Interviewer: What is the starting design, and how does it sit on its target?

Designer: It is a nanobody against a carrier domain-containing protein from Actinomycetes, and it has no reliably modelled placement. Every binding effect here is a prediction drawn from computed structures, not a measurement.

Interviewer: The target sequence is: MTTSDIASLTQDDLTAWCRQAVAELLEIPVADVDPAADFDRLGLDSALAVSLLIDIEERYGVDLPPEALFENPTLNAVSAYLHTAIQQQRGQ

The starting nanobody, our first template, is: QVQLVETGGGLVQAGGSLRLSCAASGNIATFNILGWYRQAPGKQRELVAAISSREVPRYADSVQGRFTISRDNAKNAVYLQMNSLTPEDTAVYFCNAILFTRGGRYTYERYWGQGTQVTVSS

Modelled complex:
Amino acid sequence: MTTSDIASLTQDDLTAWCRQAVAELLEIPVADVDPAADFDRLGLDSALAVSLLIDIEERYGVDLPPEALFENPTLNAVSAYLHTAIQQQRGQ
Amino acid sequence: QVQLVETGGGLVQAGGSLRLSCAASGNIATFNILGWYRQAPGKQRELVAAISSREVPRYADSVQGRFTISRDNAKNAVYLQMNSLTPEDTAVYFCNAILFTRGGRYTYERYWGQGTQVTVSS
């Protein structure tokens, strides 16, 4: 994925990808991953959250602080944070 | 080789309080997330409370308002203040730490203490 392609992603694009990534980490169907539910309620513990940060960096080239998923504890919150981080990385 | 050692467990009457401490052999300021888990007999280990390196705490619903997690980098310790204890809080409590490291690839390490028994009698 190119830098230009990443910059054009919407928050909805990010939520969809992150939702799939979480489903794989939890070994549950993506339909069962509620993007508004706290990660704790989904069963995503702190160690799995760090694994998600690794996946995000590999996918989008964004080095989120490790605390980001703990402090932004839903897919909707993480997607908003990530969308902002991607826009900041463009050097605006 | 990080070692975590819990202290402060014991027997307490319902309605009472305990303060758990977790001392680390390494510098706790380097850990991204510090926390407490518990395991009651016949149950899976569950998160009780955790705190980020930015001192943002999170709590399980069952302990919200009764338990307080804190960290003190100067004393190299993390604490769990447990108030209004009930018999349902009886469990072995484990300190937990997560260290994020970057060498050339994104990696993480997770460390556990040996646990301290908390028993709440009615």
């Amino acid at each position: 994925m190119t830098t230009s392609d990443i910059a054009s992603l919407t928050q909805d694009d990010l939520t969809a990808w992150c939702r799939q990534a979480v489903a794989e980490l939890l070994e549950i169907p993506v339909a069962d991953v509620d993007p508004a539910a706290d990660f704790d309620r989904l069963g995503l513990d702190s160690a799995l959250a760090v694994s998600l940060l690794i996946d995000i960096e590999e996918r989008y080239g964004v080095d989120l602080p490790p605390e980001a998923l703990f402090e932004n504890p839903t897919l909707n919150a993480v997607s908003a944070y990530l969308h902002t981080a991607i826009q900041q990385q463009r050097g605006q | 080789q990080v070692q975590l050692v819990e202290t402060g467990g014991g027997l307490v009457q319902a309605g009472g309080s305990l303060r758990l401490s977790c001392a680390a052999s390494g510098n706790i300021a380097t850990f991204n997330i510090l926390g407490w888990y518990r395991q009651a007999p016949g149950k899976q280990r569950e998160l009780v409370a955790a705190i980020s390196s930015r001192e943002v705490p999170r709590y399980a619903d069952s302990v919200q308002g009764r338990f307080t997690i804190s960290r003190d980098n100067a004393k190299n310790a993390v604490y769990l203040q447990m108030n209004s204890l009930t018999p349902e809080d009886t469990a072995v409590y484990f300190c937990n730490a997560i260290l994020f490291t970057r060498g050339g690839r994104y990696t993480y390490e997770r460390y556990w203490g040996q646990g301290t028994q908390v028993t709440v009698s009615s």

Numbering runs sequentially along each chain, not by an antibody scheme. What does Arg58Pro do in the nanobody's CDR2?

Designer: It is predicted to be deleterious. Proline removes a positive charge and constrains the backbone, but neither design docks convincingly, so no contact explains the result.

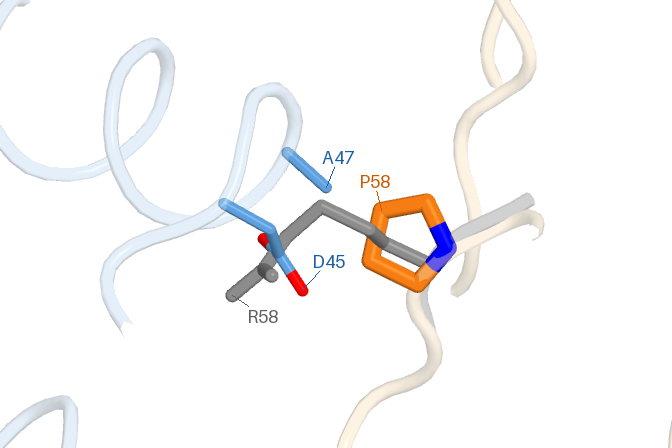
Arg58Pro near target Asp45 and Ala47, with the old binder overlaid on the new pose, the old side chain gray, the new one orange and target residues blue. Throughout, dashed lines are the polar contacts of just the one model drawn; the description keeps to bonds found in a majority of the models.

Interviewer: And Val56Ala, in the same loop?

Designer: The modelled interface deteriorates. Alanine offers less hydrophobic surface, though with both poses uncertain I cannot say whether that is the cause.

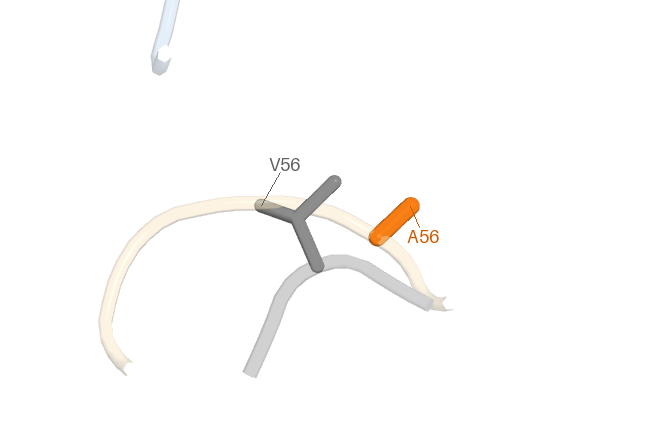
Val56Ala, with the old binder overlaid on the new pose and no target residue near enough to draw.

Interviewer: What about Ser52Gly, also in CDR2?

Designer: This substitution is predicted to be deleterious too. Glycine gives up a hydroxyl and loosens the backbone, but again there is no dependable pose to interpret.

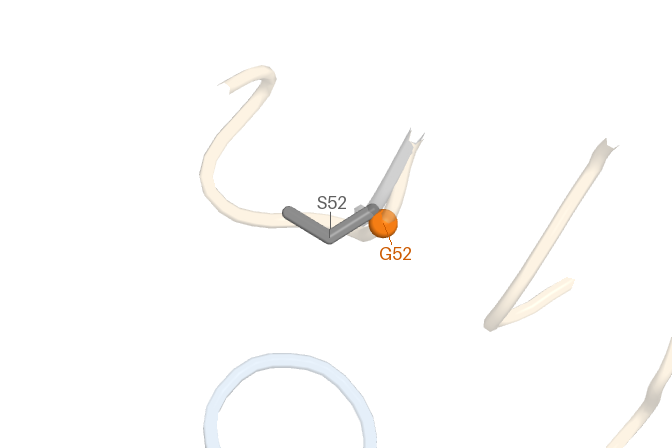
Ser52Gly, with the old binder overlaid on the new pose and no target residue close enough to show.

Interviewer: How does Arg110Glu fare in CDR3?

Designer: The modelled interface improves, and this mutant becomes the template. The nanobody now has a credible pose, yet Glu110 makes no consistent contact with the target. The charge reversal may act indirectly, perhaps on the loop's shape.

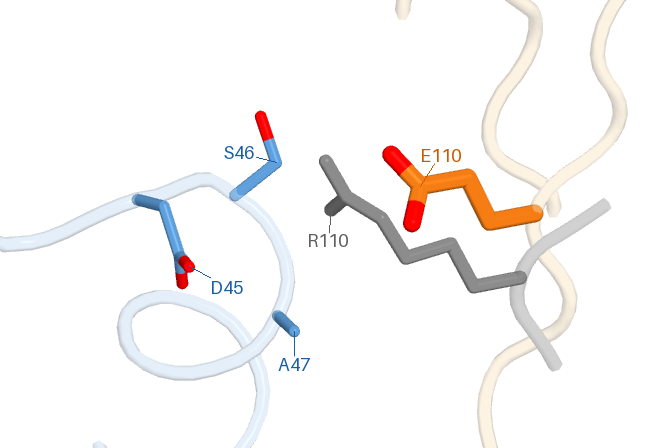
Arg110Glu with target Asp45, Ser46 and Ala47.

Interviewer: With that template, what does Asn32Asp do in CDR1?

Designer: The prediction is deleterious. Asn32 rests against target Glu67 and hydrogen-bonds to it, whereas the mutant has no settled placement. In this pose, aspartate would probably replace a hydrogen-bond donor with a repelling charge.

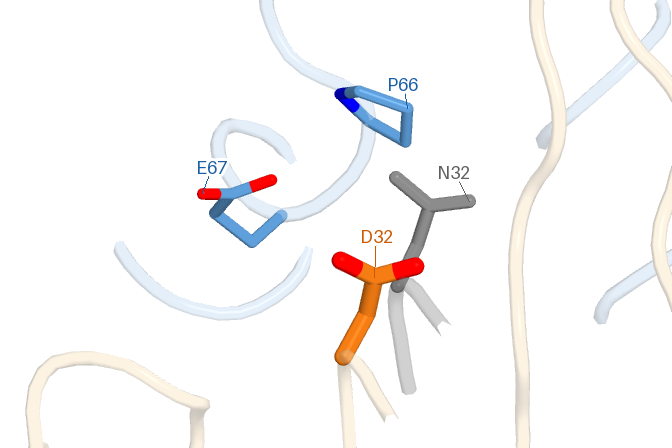
Asn32Asp with target Pro66 and Glu67.

Interviewer: What happens with Ser52Arg?

Designer: The modelled interface deteriorates sharply. Ser52 nestles among target Glu67, Phe70 and Glu71, hydrogen-bonding to Glu71, and with arginine the pose becomes unreliable. A positive charge might seem suited to those glutamates, but the space is probably too tight for so long a side chain.

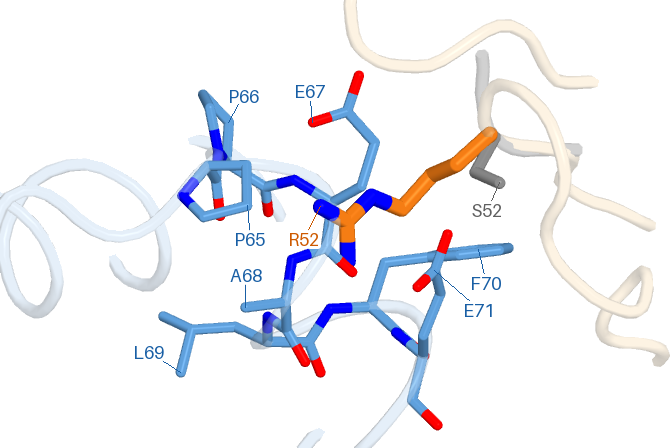
Ser52Arg overlaid on the earlier pose, with target residues including Glu67, Phe70 and Glu71.

Interviewer: And Asn32Lys/Arg58Thr/Tyr106His, which touches all three CDRs?

Designer: It is predicted to be strongly deleterious, with no trustworthy pose. In the template, Asn32 bonds to target Glu67, while Arg58 forms salt bridges with Asp38 and Asp40 and lies against Phe70 and Pro73. Tyr106 meets target Ile54 and hydrogen-bonds to Glu57. Threonine cannot replace those salt bridges, but I cannot assign the loss to one substitution.

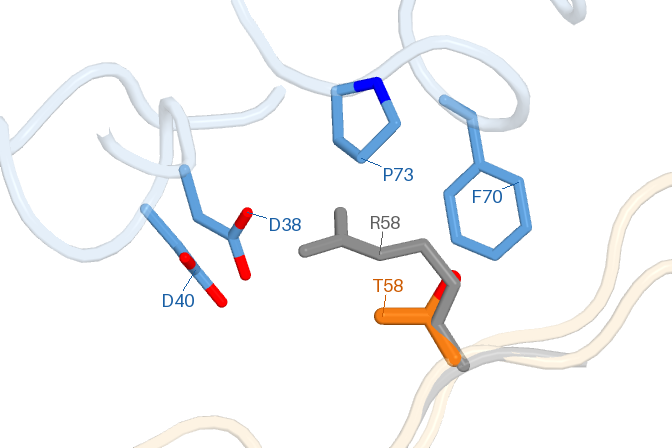
Arg58Thr overlaid on the earlier pose, with target Asp38, Asp40, Phe70 and Pro73.

Interviewer: How about Val56Leu/Tyr106Thr/Tyr108Arg?

Designer: Here the modelled interface deteriorates greatly, and the placement becomes uncertain. Val56 touches target Glu71 in the template, Tyr106 covers Ile54 and Glu57, and Tyr108 covers Ala47 and Val50. Removing both rings and putting a charge by that nonpolar patch may be costly, though the effects cannot be separated.

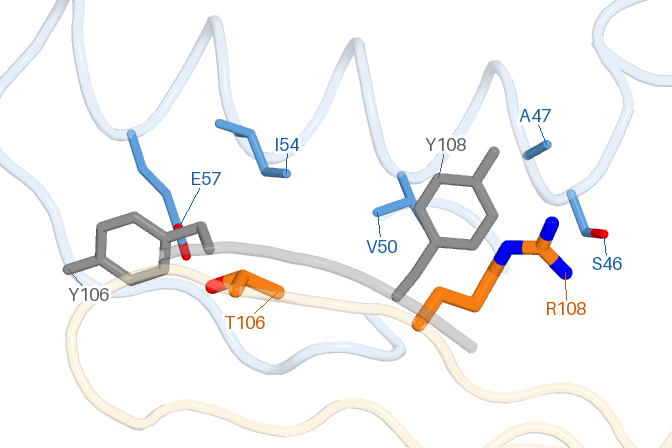
Tyr106Thr and Tyr108Arg with target Ser46, Ala47, Val50, Ile54 and Glu57.

Interviewer: What does Ile51Val do in CDR2?

Designer: It is predicted to be neutral, and the template stays. Either residue only grazes target Phe70, so one methyl group probably matters little here.

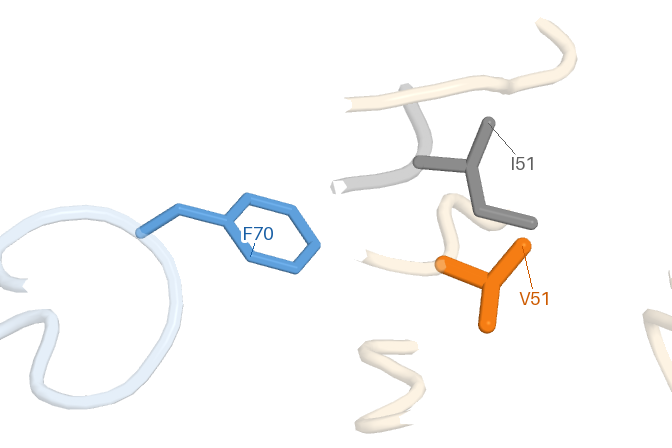
Ile51Val with target Phe70.

Interviewer: And Arg58Ser/Phe100Arg/Tyr106Ala?

Designer: A large deleterious effect is predicted, and the mutant has no clear docking position. The side chains behind Arg58's salt bridges and Tyr106's contacts with target Ile54 and Glu57 are both cut short. A charge also replaces Phe100, which sits against nonpolar target Val50 and Pro66 in the template. Any of these could contribute.

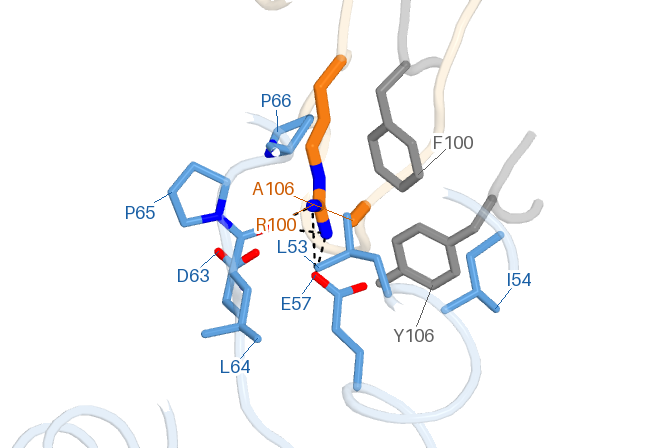
Phe100Arg and Tyr106Ala with target residues including Ile54, Glu57 and Pro66.

Interviewer: What about Phe100Ile, in CDR3?

Designer: That is predicted to be beneficial, and it joins Arg110Glu in the template. Isoleucine touches the same target residues, Val50 and Pro66. The contacts alone do not explain the gain, but a compact, branched side chain may fit that surface better than a flat ring.

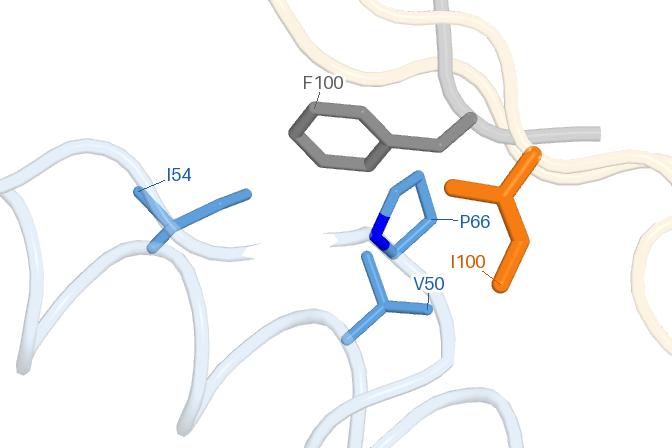
Phe100Ile with target Val50, Ile54 and Pro66.

Interviewer: How does Asn32Asp fare on this template?

Designer: The modelled interface deteriorates, this time severely. Asn32 still hydrogen-bonds to target Glu67 in the template, and aspartate again leaves the pose unresolved. That fits repulsion between carboxylates while the nanobody sits this way.

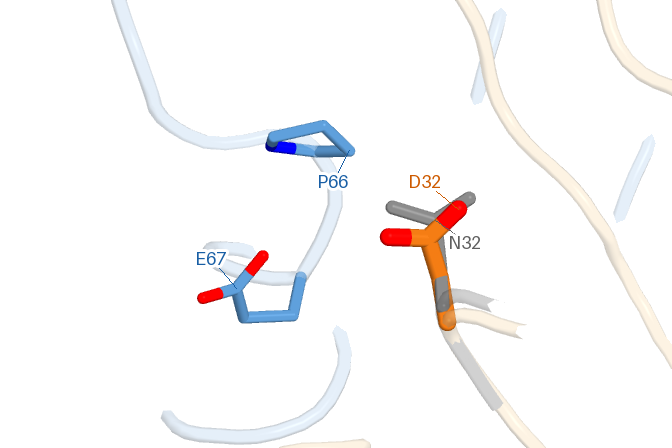
Asn32Asp with target Pro66 and Glu67.

Interviewer: And Ile100Leu?

Designer: It is predicted to be deleterious. Leucine keeps the contacts with target Val50 and Pro66, while the nanobody's Asn32 now also touches Pro66 and its Arg54 lies against Glu71. Those additions do not account for a loss. Since the two side chains are isomers, I suspect the position of the branch matters.

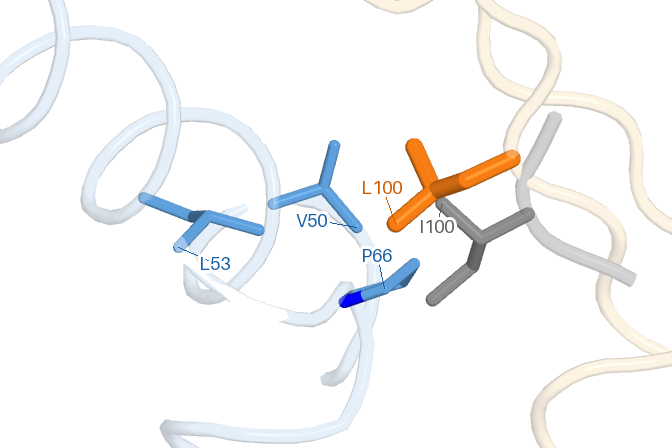
Ile100Leu with target Val50, Leu53 and Pro66.

Interviewer: What does Arg54Tyr do in CDR2?

Designer: The modelled interface deteriorates markedly. Arg54 forms a salt bridge with target Glu71, whereas tyrosine merely leans on Glu67 and Glu71. The nanobody's Ser52 also stops resting against Glu67. This acidic patch seems to prefer a positive side chain to an aromatic one.

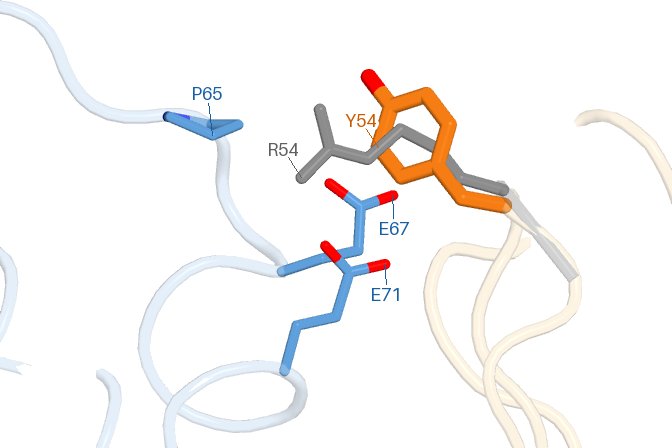
Arg54Tyr with target Pro65, Glu67 and Glu71.

Interviewer: What about Thr30Ile/Arg54Lys/Tyr106Arg?

Designer: The combination is predicted to be deleterious. Position 30 in CDR1 makes no lasting contact either way. Lys54 forms its salt bridge with target Glu67 instead of Glu71. Arg106 turns tyrosine's hydrogen bond with Glu57 into a salt bridge and still reaches Ile54 and the Leu64 backbone, but gives up Val50 and Leu53.

Elsewhere, the nanobody's Ile33 reaches target Ser46, and its framework Tyr37 meets Asp45 and the Ser46 backbone. However, Asn32 loses Glu67, and Ser52 loses its hydrogen bond to Glu71. The losses may outweigh the gains, but no single substitution can be blamed.

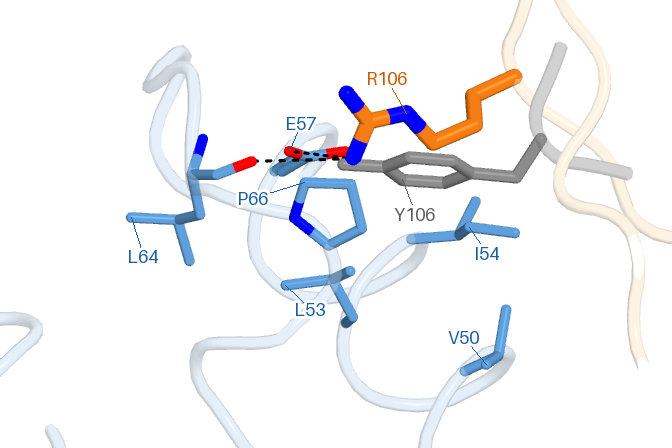
Tyr106Arg with target Val50, Leu53, Ile54, Glu57, Leu64 and Pro66.

Interviewer: And Asn32Asp/Arg54Lys/Tyr106Arg?

Designer: The modelled interface improves greatly, and all three substitutions enter the template. The pose shifts. Asp32 leaves target Glu67 and only brushes Pro66, while Lys54 lies against Glu67 in place of arginine's salt bridge to Glu71. Arg106 contacts target Ile54, Glu57 and Asp63, forming a salt bridge with Asp63.

The nanobody's Ile33 gains target Ser46 and Pro66, and Tyr37 gains Asp45. Ser52 lets go of Glu71, and Ser53 loses a hydrogen bond to Glu67.

The shift may spare Asp32 the repulsion I inferred when it came alone. This mutant differs from the previous one at both positions 30 and 32, though, so the credit belongs to the combination.

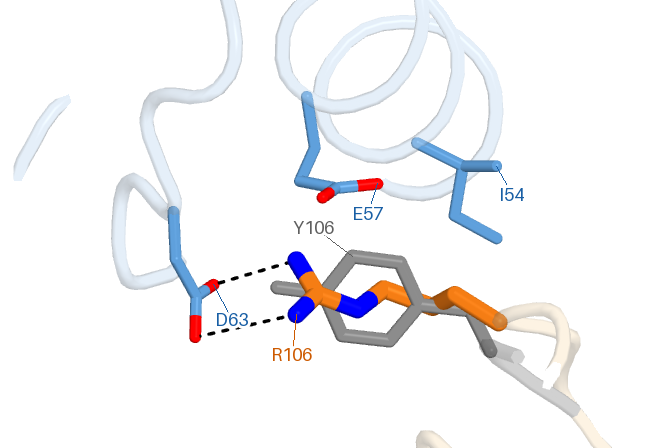
Tyr106Arg, with the old binder overlaid on the new pose, beside target Ile54, Glu57 and Asp63.

Interviewer: What does Val56Ala do in this setting?

Designer: The prediction is neutral, so the template keeps valine. Alanine retains target Glu67 and Phe70 but loses Glu71, while the nanobody's Lys54 gains a backbone hydrogen bond with Glu67. These may offset each other. The same substitution is predicted to be deleterious in the starting design, so its effect depends on context.

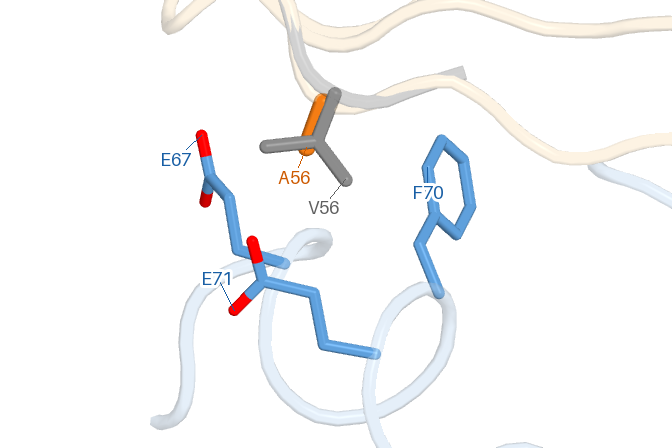
Val56Ala with target Glu67, Phe70 and Glu71.

Interviewer: Which design comes out best overall?

Designer: The one carrying Asn32Asp/Arg54Lys/Phe100Ile/Tyr106Arg/Arg110Glu. It has a well-defined modelled interface and is predicted to be far better than the start.

Its sequence is: QVQLVETGGGLVQAGGSLRLSCAASGNIATFDILGWYRQAPGKQRELVAAISSKEVPRYADSVQGRFTISRDNAKNAVYLQMNSLTPEDTAVYFCNAILITRGGRRTYEEYWGQGTQVTVSS

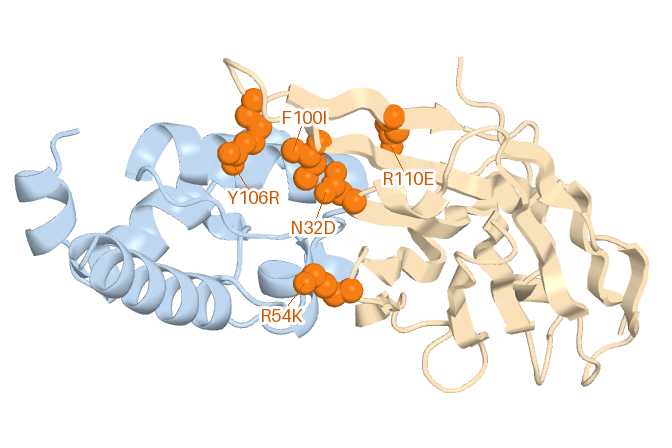
The final complex, with the target pale blue, the binder pale orange and side chains that differ from the start as orange spheres.

Interviewer: So what does this target want from a binder?

Designer: The predictions favor nonpolar cover for its exposed helices, with positive charges around the edge. The nanobody's Ile98, Ile100 and Tyr108 cover target Val50, with Ile98 and Tyr108 also meeting Ala47. At position 100, isoleucine is preferred to phenylalanine or leucine. Target Phe70 is surrounded by the nanobody's Ile33, Ala50, Ser52, Val56 and Arg58, and framework Tyr37 and Leu47 rest against target Asp45.

For the acidic edge, the model pairs the nanobody's Arg102 and Arg106 with target Asp63, and Arg105 with Glu58. Beside target Glu67, the predictions favor a small hydrogen-bonding residue at nanobody position 52 and a positive one at 54. Several of these contacts are never tested singly. Nor is the nanobody's Asp61, which makes a backbone hydrogen bond with target Asp40 but sits near the like charges of Asp38 and Asp40.

The predictions argue against bulk at 52, tyrosine at 54, and combinations that strip Arg58 or the CDR3 aromatics together. They also disfavor aspartate at 32 while that position faces target Glu67, yet accept it in the shifted pose, so each charge has to be judged with its neighbouring substitutions.